Researcher: The target is an acyl carrier protein from Actinomycetes.

Target sequence: MGSPVPPSRPEPLTQPDPLTQTRPPGPPGRAEVIGMLAGFGDRGTGEVGETLDSLELTWLITQVEQRYGVELDLSDEVFAHMGTVTGAVDTLARVLPGASGHG

Starting binder: SLSRRRARYERAKRLLKKYFKVEFRKRLKANGISEEEAERLAEEEFKAHEEEFEKLIEELEKAEEAQ

Backbone model:
Amino acid sequence: MGSPVPPSRPEPLTQPDPLTQTRPPGPPGRAEVIGMLAGFGDRGTGEVGETLDSLELTWLITQVEQRYGVELDLSDEVFAHMGTVTGAVDTLARVLPGASGHG
Amino acid sequence: SLSRRRARYERAKRLLKKYFKVEFRKRLKANGISEEEAERLAEEEFKAHEEEFEKLIEELEKAEEAQ
Repeated sequence: MGSPVPPSRPEPLTQPDPLTQTRPPGPPGRAEVIGMLAGFGDRGTGEVGETLDSLELTWLITQVEQRYGVELDLSDEVFAHMGTVTGAVDTLARVLPGASGHG
Repeated sequence: SLSRRRARYERAKRLLKKYFKVEFRKRLKANGISEEEAERLAEEEFKAHEEEFEKLIEELEKAEEAQ
């Protein structure tokens, strides 16, 4: 003979989402690109300059590839255009819609 | 995960090589060097600094692990 005892302590609902590898819904905007670049070197977003060196561009491309689950096959001309934040944002907007396929 | 880190390392090295050579060739061509000669010189310059590039890729790998 047991009394039913309701659970009096709910499970914690503060589980962090395991979203380290989730795919965003569309290409990254400028603020998102700057945020990814700031992650290299643990910089504030205001410290990210407009001109990207080769290591920063490499970091950016690898971050985008991991987040979107693709490998970007960029021509030399396209890489040359990505030497700035503005150029990188423009380029990623052009190349990433095809990576997710059509809705 | 060791396989995944090795693949990312190799990918990052390929990207760094491409970007470096693109920028170097662009600079050479702006100074009147032919496309063929610029490609040769860019390849030589990358090889001359390859150890430095490998150290930079190790830094990138460490930054990825800190995330």

Modeller: All structures and binding changes here are computed predictions, not measurements.

Researcher: With the starting binder as the reference, would E23W+E64N+Q67K bind better?

Modeller: Probably not; they'd be even. On the binder's second helix, N64 still packs against target W59, but its hydrogen bond moves from target Q66 to Q63. The terminal K67 loses W59, and W23, on the first helix, finds no lasting partner.

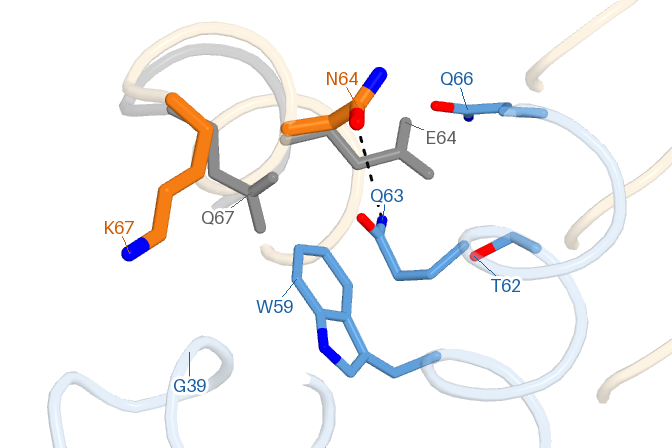
E64N and Q67K near target W59, Q63 and Q66, with old side chains gray, new ones orange and target residues blue. In every panel, a dashed line is a polar contact in that particular model; the discussion ignores those that don't recur across predictions.

Researcher: If the binder carried E59S+A63L+Q67F, would binding strengthen?

Modeller: No, it is predicted to weaken. Binder A63 touches target F40 and W59, whereas L63 keeps only W59. F67 loses W59, and S59 makes no stable contact. Larger hydrophobic groups buy no extra packing here, though no single edit can be blamed.

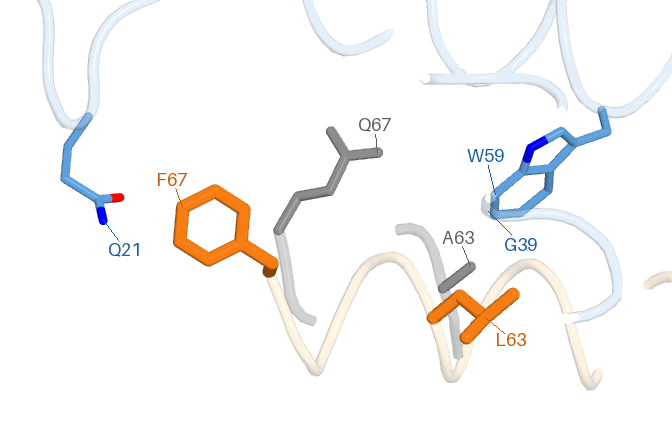
A63L and Q67F near target G39 and W59, with the old binder laid onto the new pose.

Researcher: Is E59G worth making?

Modeller: Probably not; predicted binding falls. Binder E59 only grazes target F40 and L55, yet with glycine, binder L60 loses target T58, A63 loses W59 and V22 loses A80. Glycine may loosen the second helix.

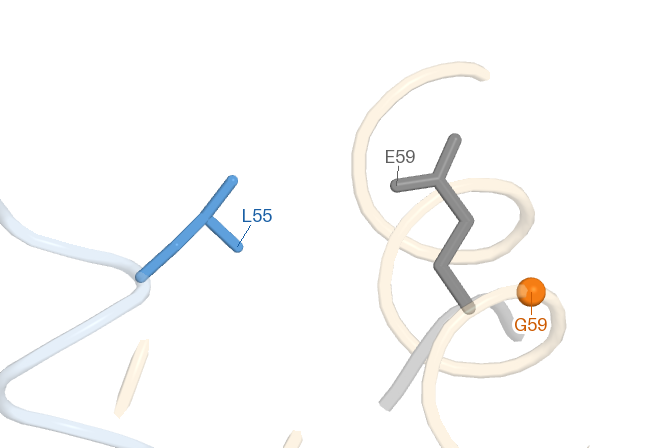
E59G beside target L55.

Researcher: Would a V22T variant beat the reference?

Modeller: Probably not; it would fall short. Binder V22 rests against target D76 and A80, while threonine just brushes D76. The two are similar in size, so replacing a methyl with a hydroxyl plausibly spoils a nonpolar contact.

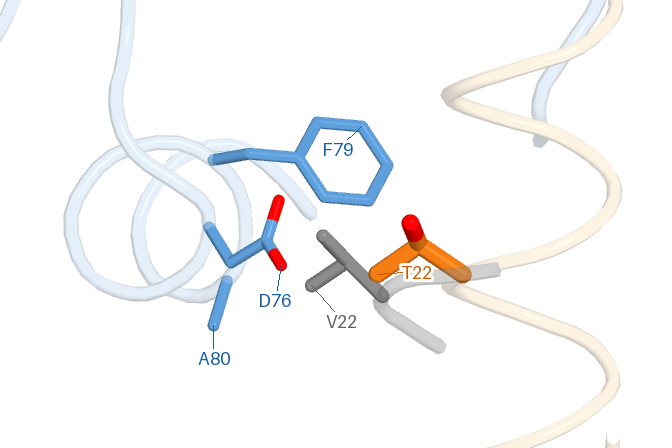
V22T beside target D76, F79 and A80.

Researcher: Would E23S tighten binding?

Modeller: No, the model expects it to weaken. A marginal contact with target A80 disappears, as does the distant hydrogen bond from binder R8 to target Q66. Step 1 loses both without a net cost, so they explain little.

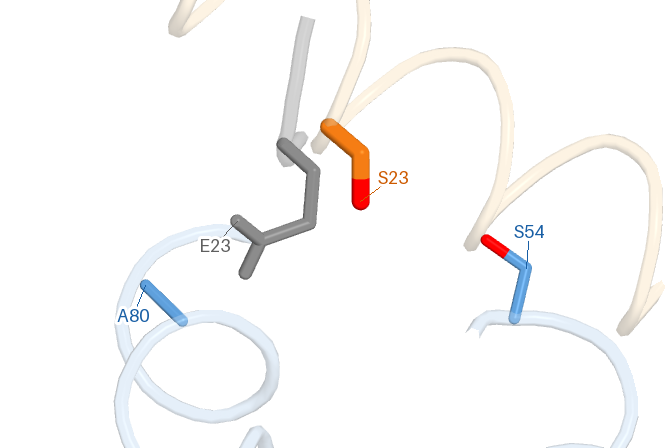
E23S with target S54 and A80.

Researcher: I'm thinking about K18R. Worth it?

Modeller: Not for binding; no change is expected. Like the binder's lysine, arginine hydrogen-bonds to the backbone of target L74 and packs on F79. It adds a salt bridge to target D76, but exposed charge pairs often gain little because water competes.

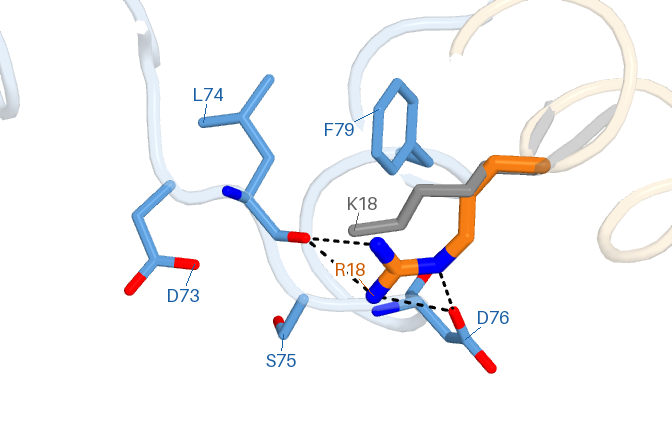
K18R beside target L74, D76 and F79.

Researcher: Would L15F+E23K+L60F outperform the reference?

Modeller: It would probably fall far short, and the model cannot place the binder reliably. In the reference, binder L15 packs against target I61 and F79, and L60 against T58 and W59. Either new ring might crowd its site, but the three edits are confounded.

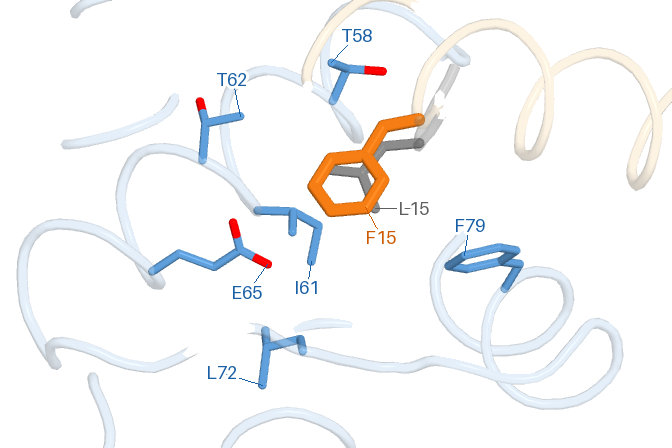
L15F among target T58, I61 and F79.

Researcher: With I57Y, would binding get stronger?

Modeller: No, it is predicted to stay about the same. Binder I57 skims target T58, and tyrosine makes no lasting contact. Packing is redistributed: binder L56 gains T58 as L60 loses it, for example.

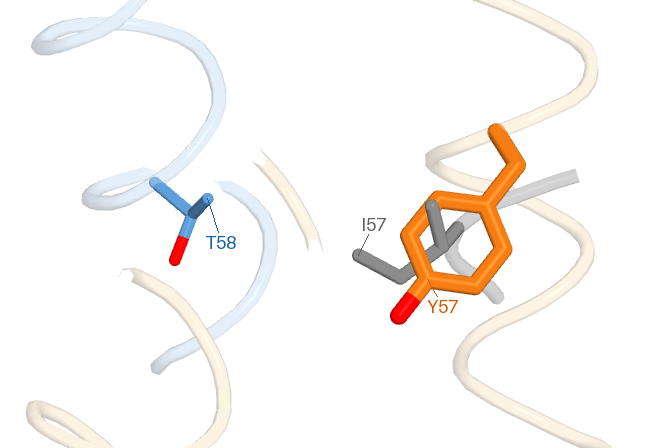
I57Y near target T58.

Researcher: Is R11Y+L15H+Y19L worthwhile?

Modeller: Probably not; predicted binding drops sharply, with no dependable pose. Binder R11 pairs with target E65 and hydrogen-bonds to the L72 backbone, while Y19 lies across target D53, S54, L57 and F79. Removing that charge and ring while making position 15 polar may strip several anchors at once.

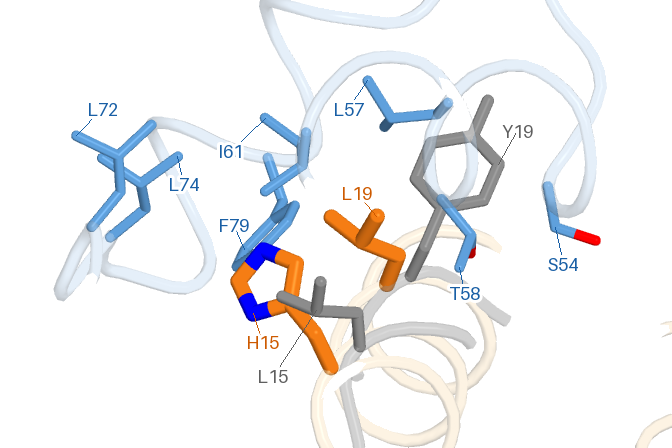
Y19L and L15H near target L57, I61 and F79, with the variant laid onto the earlier pose.

Researcher: If R8M+A12E+L16F were built, would it beat the reference?

Modeller: Probably not; it would bind less well. Binder F16 extends leucine's contact with target S54 to L55 and T58, and E12 packs on T62. However, M8 cannot form arginine's hydrogen bond to target Q66, and binder L60 and A63 lose packing. Those losses may outweigh the gains.

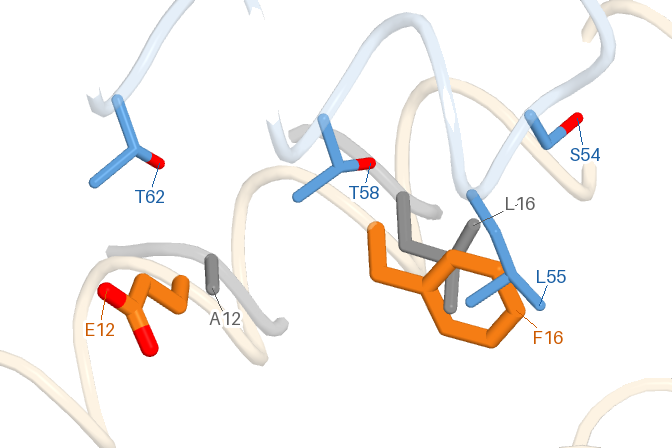
L16F and A12E beside target S54, L55, T58 and T62.

Researcher: Would L15F alone strengthen binding?

Modeller: No, it is predicted to weaken greatly, leaving no credible pose. This edit is therefore enough to account for step 7. The site by target I61 and F79 seems unable to accommodate a rigid ring in place of leucine.

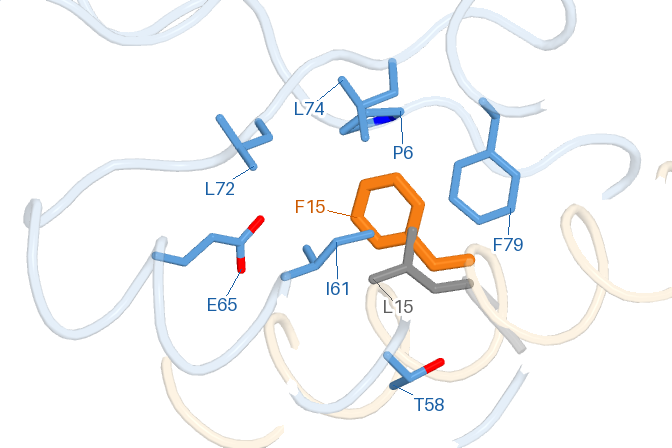
L15F among target T58, I61, L74 and F79.

Researcher: How about L16H?

Modeller: No real change in binding is expected. Binder H16 hydrogen-bonds to target S54 and, through its backbone, to T58, and packs on both as well as L55. The cost of pulling polar groups out of water may cancel the benefit.

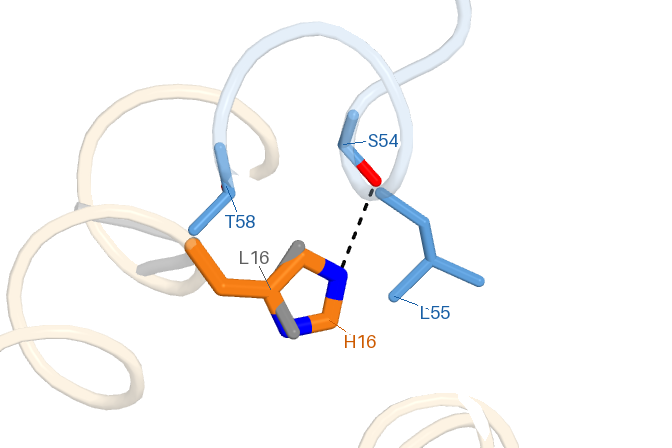
L16H beside target S54, L55 and T58.

Researcher: Would R8E+E59R+Q67N do better than the reference?

Modeller: Probably far worse; the model finds no trustworthy arrangement. The edits reverse two binder charges, including R8, which hydrogen-bonds to target Q66, and shorten Q67, which packs on W59. Glutamate might be repelled by this acidic surface, but the cause is unresolved.

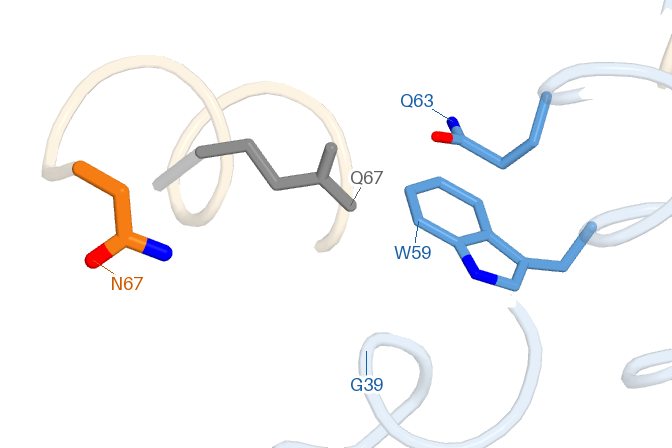
Q67N near target G39, W59 and Q63.

Researcher: If the binder carried L15I, would binding strengthen?

Modeller: Yes, a large gain is predicted, making this the new reference. Isoleucine keeps target I61 and F79 and adds T58 and L74. Binder R11 and K18 also settle against L74, although R8 loses Q66 and V22 loses A80. Branching nearer the backbone seems to suit this hydrophobic site better than leucine's shape or phenylalanine's bulk.

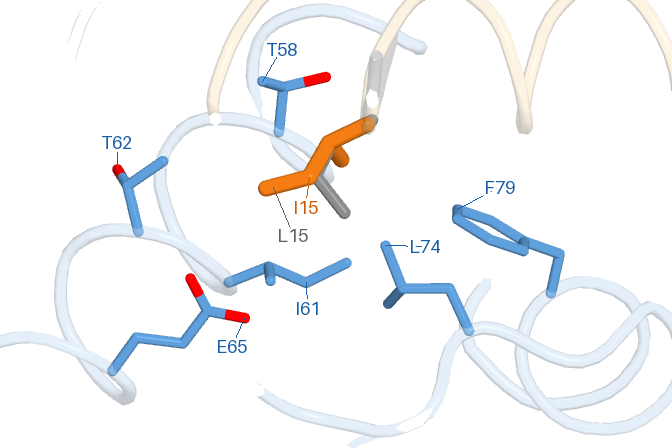
L15I among target T58, I61, L74 and F79.

Researcher: Is L16M+Y19F+E45H worth adding?

Modeller: Probably, yes. Binding is predicted to improve, and all three carry forward into the reference. Binder M16 adds target L55 to S54. F19 keeps target S54, L57 and F79 and adds D53 and G83. H45, on the second helix, hydrogen-bonds to S54, where glutamate had no stable partner. The pose shifts, so binder K26 bonds to the backbone of target A80 while R25 loses its salt bridge to D76. Closer packing around S54 may help, but no edit can be credited alone.

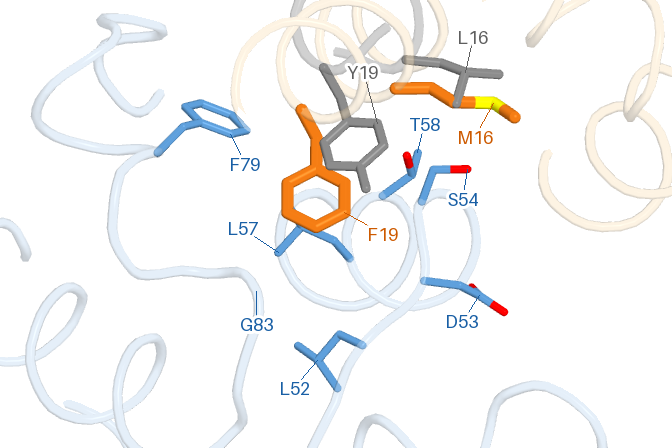
Y19F and L16M near target D53, S54, L57, F79 and G83.

Researcher: Would R11N+I15F+V22M beat that reference?

Modeller: It would probably fall far short, with no reliable pose. Asparagine cannot form binder R11's salt bridges to target E65 and E71, and methionine adds length where V22 meets target D76 and F79. Given step 11, F15 is the leading suspect.

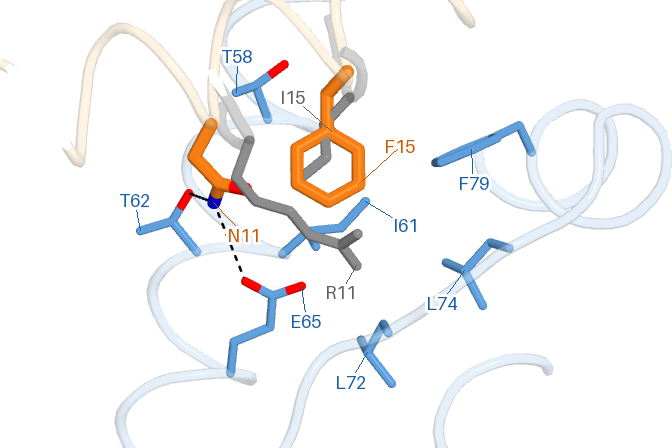
I15F and R11N near target I61, E65, L74 and F79.

Researcher: Would L2M make binding stronger?

Modeller: No, predicted binding weakens greatly. Neither side chain, near the binder's N-terminus, holds a target contact. Elsewhere, binder M16 trades target S54 for T58, F19 loses G83 and K26 loses A80, while R25 regains D76. The contacts don't explain how so remote an edit costs so much.

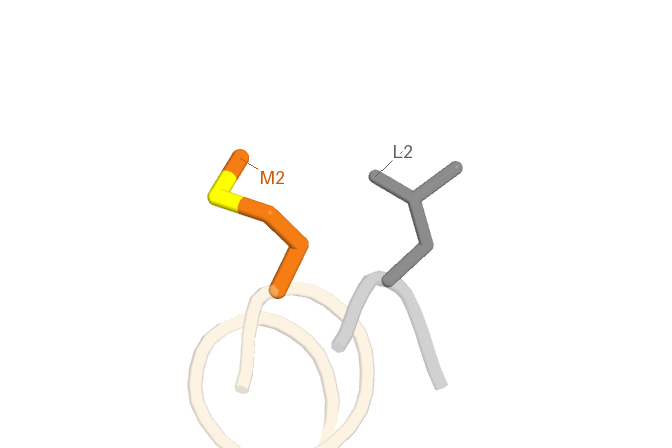
L2M, with no target residue close enough to draw.

Researcher: Which design comes out best?

Modeller: The one carrying L15I+L16M+Y19F+E45H, predicted to bind far better than the start, with a confidently modelled interface.

Final sequence: SLSRRRARYERAKRIMKKFFKVEFRKRLKANGISEEEAERLAEEHFKAHEEEFEKLIEELEKAEEAQ

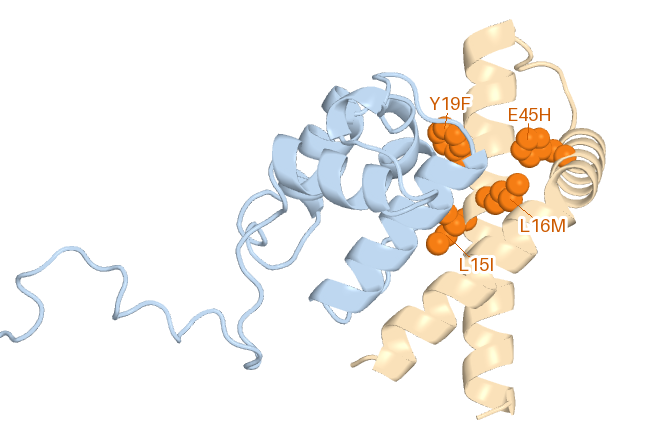
The final complex, with the target pale blue, the binder pale orange and side chains that differ from the start as orange spheres.

Researcher: What does this target want from a binder?

Modeller: The predictions favor a hydrophobic core on the binder's first helix. The clearest preference is isoleucine at 15, against target T58, I61, L74 and F79, with an aromatic ring at 19 over L57 and F79 and valine at 22. Around it, binder R11 and K18 supply positive charges for target E65, E71 and D76, and arginine serves equally at 18. Binder M16 and H45 meet target S54, though their support comes only in combination with F19. On the second helix, L56 and L60 provide nonpolar packing around target W59.

The predictions argue against phenylalanine at binder position 15 above all, and also against threonine at 22, serine at 23, glycine at 59 and methionine at 2. They favor a well-fitting shape over simply adding bulk or polar contacts.